Scientist: The target is a MoaD/ThiS family protein from a Thorarchaeota archaeon. Its sequence: MRVQVKLYATLREYAAPDNEIGASFEVQLIGNALEDLFKQLGFGMERAKIVMINGGSVVDLSTQLNEDDLVLIFPPVGGGVV
The binder is a nanobody, numbered straight through from its first residue. The starting design, our first baseline: EVKLVESGGGLVQPGGSLRLSCAASGSISSFVAIGWYRQTPGKQRDLVADILPLDLLVYGDSVKGRFTISRDNTKNTVYLQMNSLKPEDTAVYYCYGDKVYGGAYWGQGTQVTVSS

Folding the sequences together gives this model.
Amino acid sequence: MRVQVKLYATLREYAAPDNEIGASFEVQLIGNALEDLFKQLGFGMERAKIVMINGGSVVDLSTQLNEDDLVLIFPPVGGGVV
Amino acid sequence: EVKLVESGGGLVQPGGSLRLSCAASGSISSFVAIGWYRQTPGKQRDLVADILPLDLLVYGDSVKGRFTISRDNTKNTVYLQMNSLKPEDTAVYYCYGDKVYGGAYWGQGTQVTVSS
């Protein structure tokens, strides 16, 4: 299935090579679960603090994705002291 | 359409401080990510700091502990407090905002030069 992905902040290292900041990139997903997407992107859920699907937050790796879903992935705290 | 305008750049000695401001022409509360990138000539824009959902703050590795991002939604303004500045912090600093469906918004940039 086809999904659209936006990676934020430090996660952008896992984006498609030509993906511009703020742009989504397409993933031809093998499988249908959020967990399958993480495997295909090459990083685990521990690298993601927040995931949004079509503007709604999700908390479960078994969450099923649908064709053309927009998936936003945000990292944990990026290491700096406030 | 929201426009972003940076200010507060300039020349500063190593170890000094600057505070950058980014004024938005509309509401910044609608952005899913808002923050700062910087660019040196011939290189891609690098993350400096982002404010993400739930006020999650993310900093680039080279600025952690020295820079602080904040925002004032009532003034539609984002701030970057830069302390302990180093020559390698010399760059054009761009304000950046992102909406779920609206894509990226960029300011015109403000030059920061750290030189003795």
């Amino acid at each position: 299935m086809r999904v659209q992905v936006k990676l934020y902040a430090t996660l952008r290292e896992y984006a498609a090579p030509d993906n511009e900041i703020g742009a989504s990139f397409e993933v031809q997903l093998i499988g249908n679960a959020l967990e399958d997407l993480f495997k295909q992107l090459g990083f685990g859920m521990e690298r993601a603090k927040i995931v949004m699907i079509n503007g709604g937050s999700v908390v479960d790796l078994s969450t099923q994705l649908n064709e053309d879903d927009l998936v936003l992935i945000f990292p944990p705290v990026g290491g700096g002291v406030v | 359409e929201v426009k972003l305008v940076e200010s507060g750049g300039g020349l500063v000695q190593p170890g000094g401080s600057l505070r950058l401001s980014c004024a938005a022409s509309g509401s910044i509360s609608s952005f899913v990510a808002i923050g700062w990138y910087r660019q040196t000539p011939g290189k891609q824009r690098d993350l400096v700091a982002d404010i993400l959902p739930l006020d999650l703050l993310v900093y680039g590795d080279s600025v952690k502990g020295r820079f602080t991002i904040s925002r004032d939604n009532t003034k539609n303004t984002v701030y970057l407090q830069m302390n302990s500045l180093k020559p390698e912090d010399t760059a054009v600093y761009y304000c950046y905002g992102d909406k779920v469906y609206g894509g990226a918004y960029w300011g015109q940039g403000t030059q920061v030069t750290v030189s003795s």
Every structure and every verdict here is a prediction model's reading of the interface, computed and not measured in a lab.

Scientist: Say we engineer Leu54→Trp and Tyr59→Leu into the binder's second CDR loop. In the baseline, Leu54 rests against the target's Ile50 and Tyr59 against its Gly80. Gain, loss, or no real change in predicted binding?

Colleague: No real change is predicted, so the baseline stays. Trp54 still covers Ile50, while Leu59 has no lasting contact. Nearby, the binder's Pro53 picks up the target's Met52, and Leu57 forms a backbone-to-backbone hydrogen bond with Gly78. Those additions may offset the lost Gly80 contact.

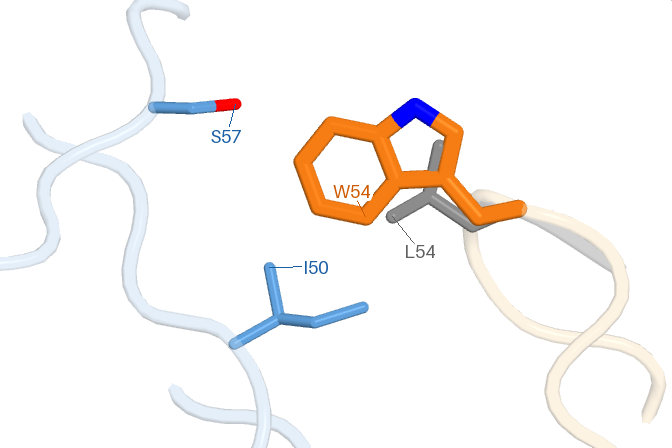
Close-up of Leu54→Trp, with the old side chain in gray, the new one in orange, and the target's Ile50 and Ser57 in blue. Each close-up shows one of several predicted models, with close polar atoms joined by dashes; only those that persist from model to model count as bonds in the text.

Scientist: Next, Leu56→Ile with Tyr59→Met, both in the second CDR loop. Leu56 lies against the target's Lys49 and Val77, and Tyr59 against Gly80. Is this design predicted to bind less well than the baseline?

Colleague: No, just as well, by the prediction; the baseline is unchanged. Ile56 keeps Lys49 and Val77 and adds Ile50. Met59 finds no stable partner. Ile is as greasy as Leu and much the same size, which probably explains why position 56 takes it easily.

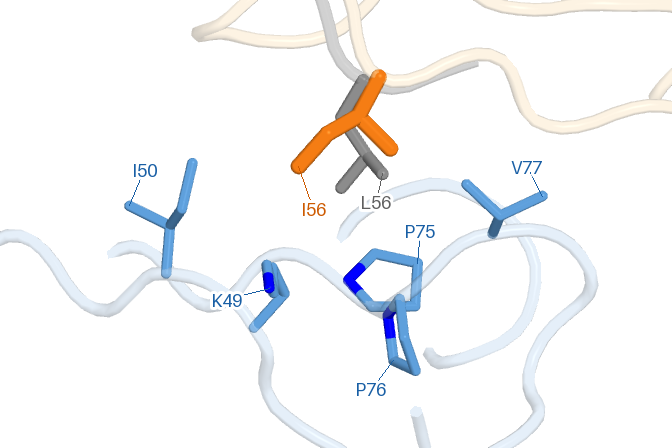
Close-up of Leu56→Ile, with the target's Lys49, Ile50, Pro75, Pro76 and Val77.

Scientist: True or false: with Val32→Pro and Ala33→Phe in the first CDR loop, the binder is no longer predicted to bind as well as the baseline? Val32 sits against the target's Tyr8, Leu72 and Phe74, and Ala33 against Tyr8.

Colleague: True, and the predicted drop is large. The baseline stays. The model doesn't settle on a binding pose, so there are no new contacts to read. Phe is far bulkier than Ala and may not fit beside Tyr8, but Pro32 could be just as much to blame.

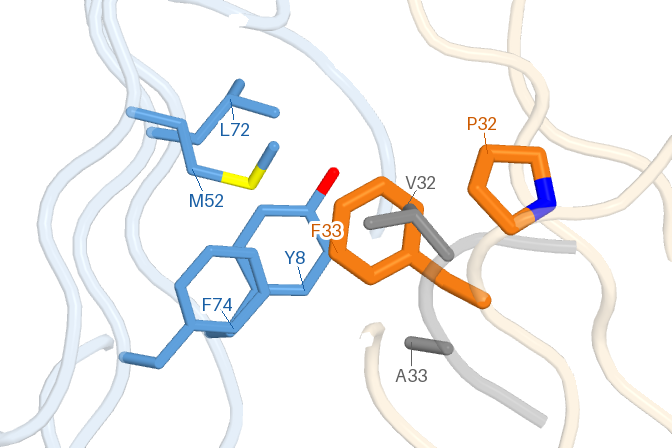
Close-up of Ala33→Phe and Val32→Pro, with the target's Tyr8, Met52, Leu72 and Phe74.

Scientist: What about Leu52→Val in the second CDR loop plus Lys99→Tyr in the third? Leu52 covers the target's Phe74 and Pro75; Lys99 makes a hydrogen bond to Lys6 through its backbone. Does the pair make the binder stickier, as modelled?

Colleague: No, less sticky, by a plain margin in the prediction, so the baseline holds. Val52 keeps Phe74 but loses Pro75, which the binder's Val58 now meets instead. Tyr99 only grazes Lys6, and the backbone hydrogen bond is gone. Val's shorter side chain and that lost bond are both plausible causes, and this design can't separate them.

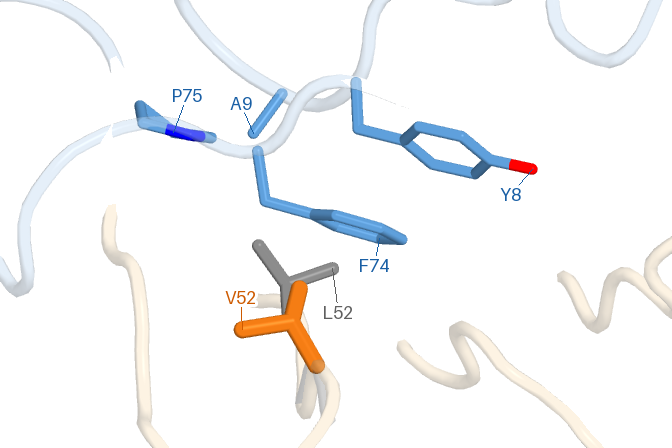
Close-up of Leu52→Val, with the target's Tyr8, Ala9, Phe74 and Pro75.

Scientist: Determine whether predicted binding rises after Val58→Ser, in the second CDR loop, and Gly103→Glu, in the third. Val58 lies on the target's Ala9, and Gly103 just brushes Gly22.

Colleague: No, it stays flat in the prediction, and the baseline stays. Ser58 makes only light contact with Ala9 and Thr10, and Glu103 touches nothing consistently. Ala9 is small and offers little surface to grip, so a small side chain opposite it probably costs little.

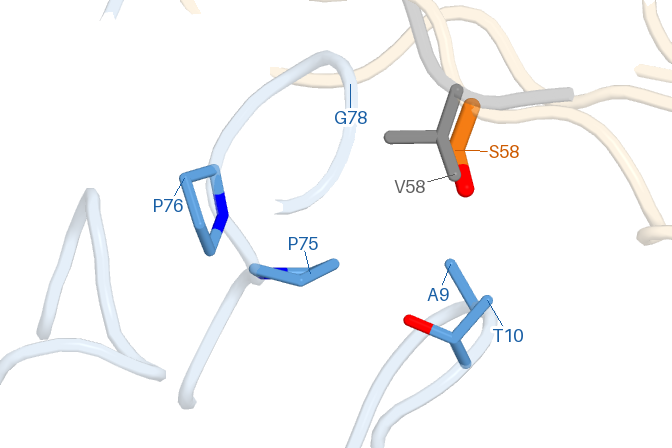
Close-up of Val58→Ser, with the target's Ala9, Thr10, Pro75, Pro76 and Gly78.

Scientist: Back to the second CDR loop, with Leu56→Tyr and Tyr59→Leu. Leu56 touches the target's Lys49 and Val77; Tyr59 touches Gly80. Tell me whether the pair affects how the binder is predicted to bind.

Colleague: It doesn't appear to, as modelled, and the baseline is kept. Tyr56 holds Lys49 but gives up Val77, and Leu59 has no steady contact. The binder's Leu57 gains a backbone-to-backbone hydrogen bond with Gly78, which may make up for some of that.

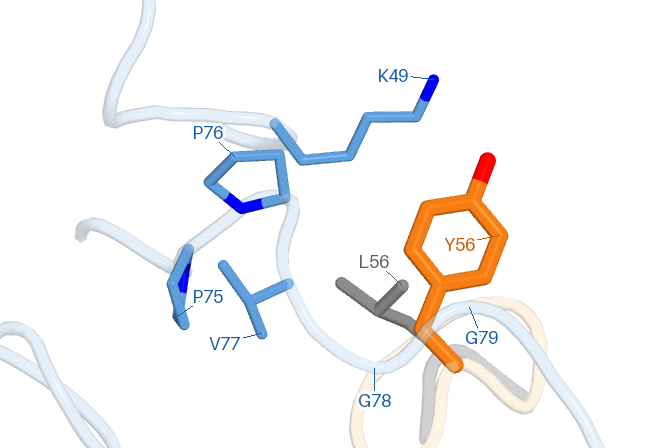
Close-up of Leu56→Tyr, with the target's Lys49, Pro75, Pro76, Val77, Gly78 and Gly79.

Scientist: Say we engineer Val58→Gly and Asp98→Ile into the binder. Val58 rests on the target's Ala9. Asp98, in the third CDR loop, forms a salt bridge with Lys6 and also hydrogen-bonds to and lies against Tyr8. Gain, loss, or no real change in predicted binding?

Colleague: Loss, and a large one in the prediction; the baseline stays. No dependable pose comes out, so the new contacts are unknown. Ile can neither pair with Lys6's positive charge nor hydrogen-bond through its side chain, which makes position 98 the likelier culprit. Gly58 isn't cleared, though.

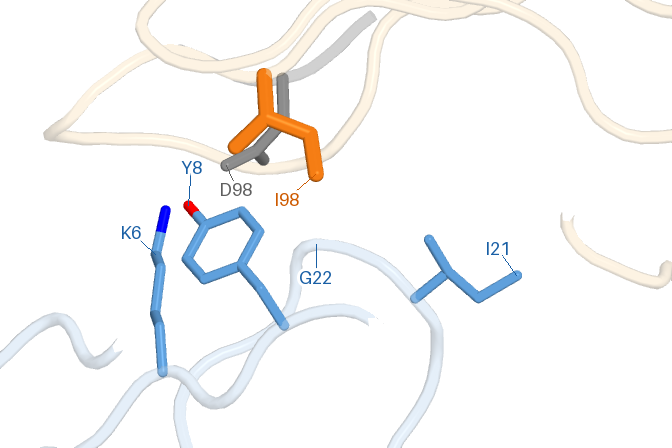
Close-up of Asp98→Ile, with the target's Lys6, Tyr8, Ile21 and Gly22.

Scientist: Now Tyr96→Gln and Gly103→Leu, both in the third CDR loop. Tyr96 lies against the target's Ile21, and Gly103 just brushes Gly22. Is this design predicted to bind less well than the baseline?

Colleague: No, it is expected to bind just as well, and the baseline doesn't move. Gln96 still covers Ile21, while Leu103 has no lasting contact. The backbone of the binder's Val100 gains a hydrogen bond to Lys6. Keeping Ile21 covered probably matters more here than having a ring.

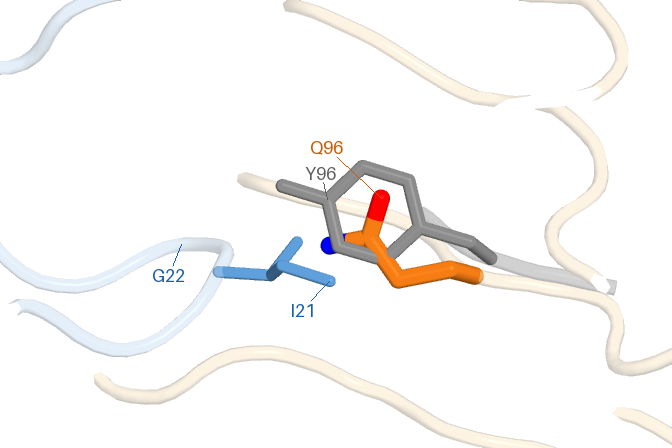
Close-up of Tyr96→Gln, with the target's Ile21 and Gly22.

Scientist: True or false: with Tyr96→Phe and Tyr101→Asp in the third CDR loop, the binder is no longer predicted to bind as well as the baseline? Tyr96 covers the target's Ile21, and Tyr101 covers Leu70.

Colleague: True, it is predicted to bind less well, by a plain margin. The baseline stays. Phe96 keeps Ile21 and adds Gly22, which the binder's Ala104 also reaches. But Asp101 has only a faint touch on Leu70, and Val100 loses Leu72. A charged Asp suits greasy Leu70 poorly, so it is the likelier cause, though the pair was tried only together.

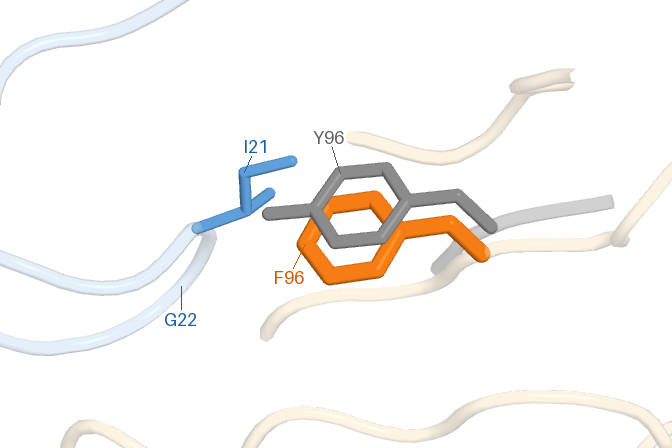
Close-up of Tyr96→Phe, with the target's Ile21 and Gly22.

Scientist: Take Asp98→Asn and Val100→Ile, again in the third CDR loop. Asp98 has its salt bridge to the target's Lys6 and its hydrogen bond to Tyr8, and Val100 sits against Leu72. Does the pair make the binder stickier, as modelled?

Colleague: Yes, stickier, by a plain margin in the prediction. Both swaps join the baseline. Asn98 hydrogen-bonds to Lys6 and Tyr8, and its side chain also bonds to the backbone of Gly22. Ile100 keeps Leu72, adds Gly55, and hydrogen-bonds to Lys6 through its backbone. Tyr96 now reaches Gly22, and Leu57 forms a backbone-to-backbone bond with Gly78. The added contacts fit the gain, but the two swaps can't be credited separately.

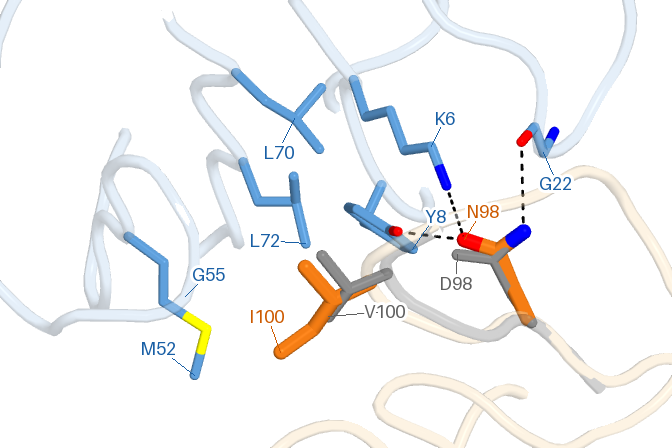
Close-up of Asp98→Asn and Val100→Ile, with the target's Lys6, Tyr8, Gly22, Met52, Gly55, Leu70 and Leu72.

Scientist: On that new baseline, determine whether predicted binding rises after Tyr59→Asp and Tyr96→Trp. Tyr59 now only skims the target's Thr10 and Gly78, and Tyr96 covers Ile21 and Gly22.

Colleague: Yes, it rises plainly in the prediction, and both swaps are carried forward. Trp96 keeps Ile21 and Gly22 and adds Tyr8. Asp59 has just a light touch on Thr10. Elsewhere, the binder's Val32 regains Leu72 and Tyr101 reaches Asn54. Trp's larger aromatic surface is the likely source of the gain, though Asp59 came along with it.

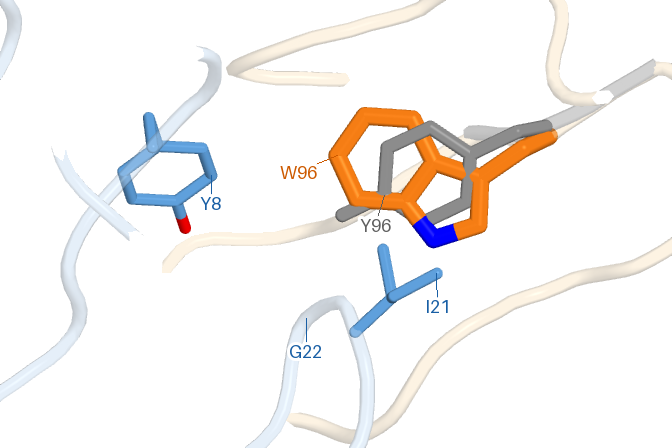
Close-up of Tyr96→Trp, with the target's Tyr8, Ile21 and Gly22.

Scientist: Staying in the third CDR loop, try Lys99→Arg and Gly103→Pro. Lys99 hydrogen-bonds to the target's Lys6 through its backbone; Gly103 has no steady contact. Tell me whether the pair affects how the binder is predicted to bind.

Colleague: It seems to: predicted binding improves by a plain margin, and both swaps enter the baseline. Yet the contacts don't explain why. Arg99 keeps the same backbone hydrogen bond, and Pro103 still touches nothing steadily. Val32 even loses Tyr8 and Leu72, keeping Phe74, and Leu56 loses Ile50.

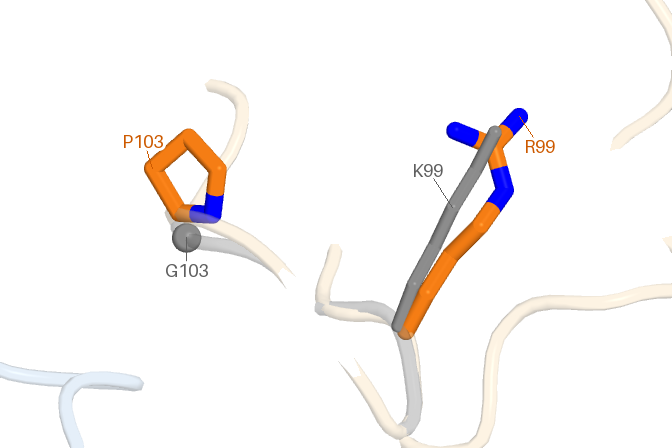
Close-up of Lys99→Arg and Gly103→Pro, with no target residue close enough to be drawn.

Scientist: Say we engineer Leu52→Arg and Pro53→Tyr into the second CDR loop. Leu52 covers the target's Phe74 and Pro75, and Pro53 also lies on Phe74. Gain, loss, or no real change in predicted binding?

Colleague: Loss, a large one in the prediction, so the baseline stays. The model can't place the binder reliably, and no new contacts can be read. A charged Arg is a poor match for greasy Phe74 and Pro75, which may be the reason, but Tyr53 shares the suspicion.

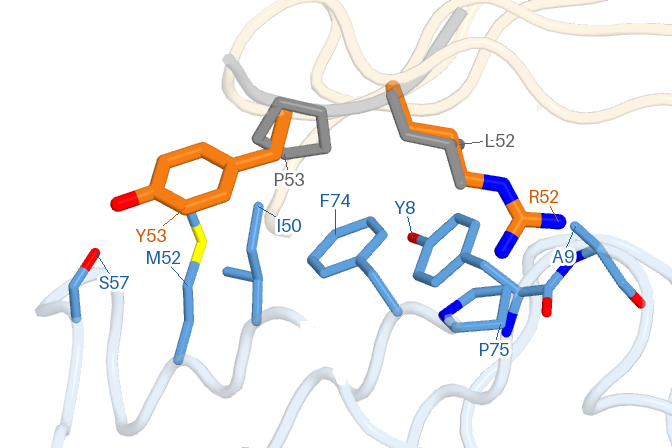
Close-up of Pro53→Tyr and Leu52→Arg, laid onto the earlier design's pose, with the target's Tyr8, Ala9, Ile50, Met52, Ser57, Phe74 and Pro75.

Scientist: Now Val58→Tyr with Trp96→Ala. Val58 rests on the target's Ala9, and Trp96 covers Tyr8, Ile21 and Gly22. Is this design predicted to bind less well than the baseline?

Colleague: Yes, far less well in the prediction, and the baseline is kept. Tyr58 shifts to Thr10 and Val77, and Ala96 reaches nothing. The binder's Asn98 also loses its hydrogen bonds to Lys6, Tyr8 and Gly22, while Pro53 gains Ile50. Ala is too small to replace Trp's broad surface, a likely cause, though Tyr58 may contribute.

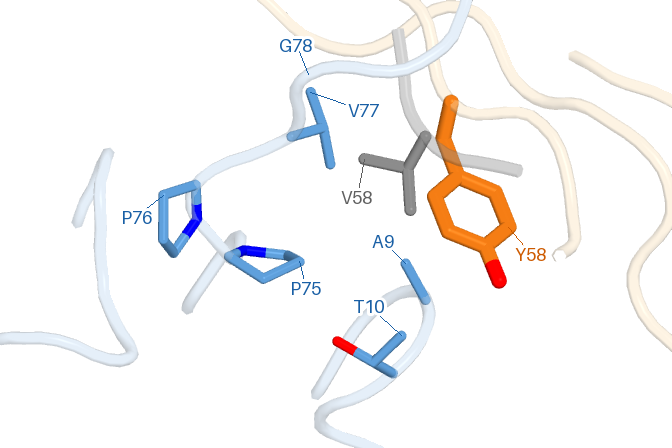
Close-up of Val58→Tyr, with the target's Ala9, Thr10, Pro75, Pro76, Val77 and Gly78.

Scientist: True or false: with Val32→Arg and Leu52→Phe, the binder is no longer predicted to bind as well as the baseline? Val32 lies on the target's Phe74, and Leu52 on Phe74 and Pro75.

Colleague: True, it is predicted to bind far less well. The baseline stays. Again no trustworthy pose emerges. Arg32 would bring a charge to a greasy spot, and Phe52 more bulk to the same area; either could be responsible.

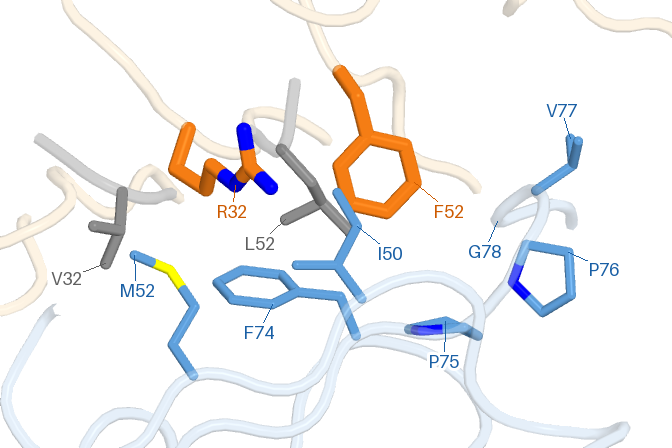
Close-up of Leu52→Phe and Val32→Arg, with the target's Ile50, Met52, Phe74, Pro75, Pro76, Val77 and Gly78.

Scientist: A milder change at 32, then: Val32→Ile, with Asn98→Pro. Val32 lies on the target's Phe74. Asn98 hydrogen-bonds to Lys6, Tyr8 and the backbone of Gly22. Does the pair make the binder stickier, as modelled?

Colleague: No, far less sticky in the prediction, and the baseline holds. The pose is lost here too. Pro's side chain can't form the hydrogen bonds Asn98 makes, so Pro98 is the likelier cause. Ile32 is a modest change, but this design doesn't test it alone.

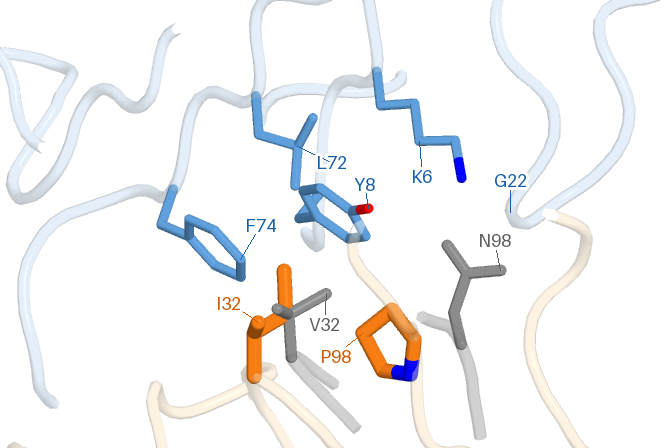
Close-up of Val32→Ile and Asn98→Pro, with the target's Lys6, Tyr8, Gly22, Leu72 and Phe74.

Scientist: Determine whether predicted binding rises after Val32→Thr and Val58→Thr. Val32 sits on the target's Phe74, and Val58 on Ala9.

Colleague: No, it falls, by a plain margin in the prediction, so the baseline stays. Thr58 still covers Ala9, but Thr32 makes only passing contact with Tyr8, Leu72 and Phe74. Thr is more polar than Val and suits that greasy patch less, so position 32 is the likelier weak point.

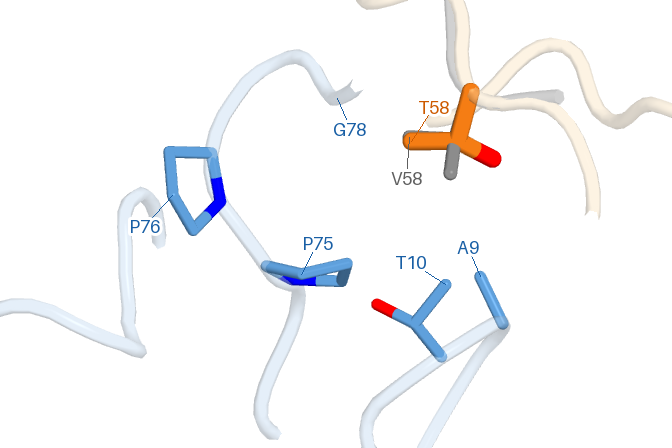
Close-up of Val58→Thr, with the target's Ala9, Thr10, Pro75, Pro76 and Gly78.

Scientist: And Leu54→Gly with Leu56→Asn, in the second CDR loop? Leu54 touches the target's Ile50, and Leu56 touches Lys49, Pro76 and Val77. Tell me whether the pair affects how the binder is predicted to bind.

Colleague: It doesn't appear to, as modelled, and the baseline stands. Gly54 has no steady contact, and Asn56 keeps only Val77. Since contacts vanish at no predicted cost, this edge of the interface probably carries little of the binding.

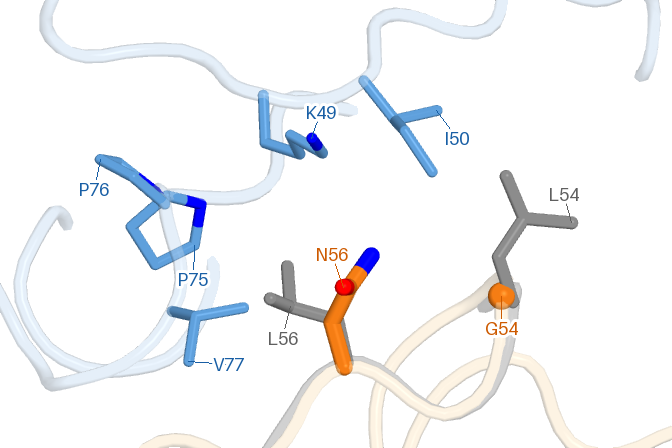
Close-up of Leu56→Asn and Leu54→Gly, with the target's Lys49, Ile50, Pro75, Pro76 and Val77.

Scientist: So which design ends up on top?

Colleague: The baseline with six swaps: Tyr59→Asp, Tyr96→Trp, Asp98→Asn, Lys99→Arg, Val100→Ile and Gly103→Pro. It is predicted to bind far better than the starting design, with a confidently modelled interface. Its sequence: EVKLVESGGGLVQPGGSLRLSCAASGSISSFVAIGWYRQTPGKQRDLVADILPLDLLVDGDSVKGRFTISRDNTKNTVYLQMNSLKPEDTAVYYCWGNRIYGPAYWGQGTQVTVSS

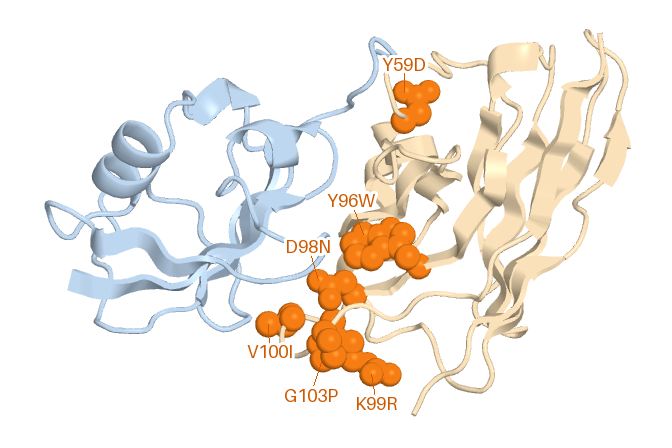
The whole final complex, with the target in pale blue, the binder in pale orange, and the side chains that differ from the start as orange spheres.

Scientist: What does this target want from a binder, then?

Colleague: The predictions favor a third CDR loop that combines a broad aromatic with a polar, uncharged side chain. At 96, Trp covers Tyr8, Ile21 and Gly22; Gln was tolerated in the starting design, but Ala came with a large loss. At 98, Asn hydrogen-bonds to Lys6, Tyr8 and Gly22. Asp works too, while Ile and Pro both appear in designs that collapse. Ile at 100 suits Leu72 and Gly55, though it was tried only alongside Asn98.

Scientist: And the greasy patch around Phe74?

Colleague: They favor keeping Val32 and Leu52. Every replacement tried at either position sits in a design that loses, always with a partner swap, so the blame is shared. Charge there looks especially risky. Ala33, Pro53 and Tyr101 also look worth keeping, on one paired test each.

Scientist: Where is there freedom?

Colleague: At 54, 56 and 59, where quite different side chains leave the prediction level or better. Position 58 accepts Ser, but Gly, Thr and Tyr all come in losing pairs. At 99, the backbone hydrogen bond to Lys6 seems to be what counts: Arg keeps it, and Tyr loses it in a weaker design. Position 103 makes little contact whatever it holds, so the gain that came with Arg99 and Pro103 remains unexplained.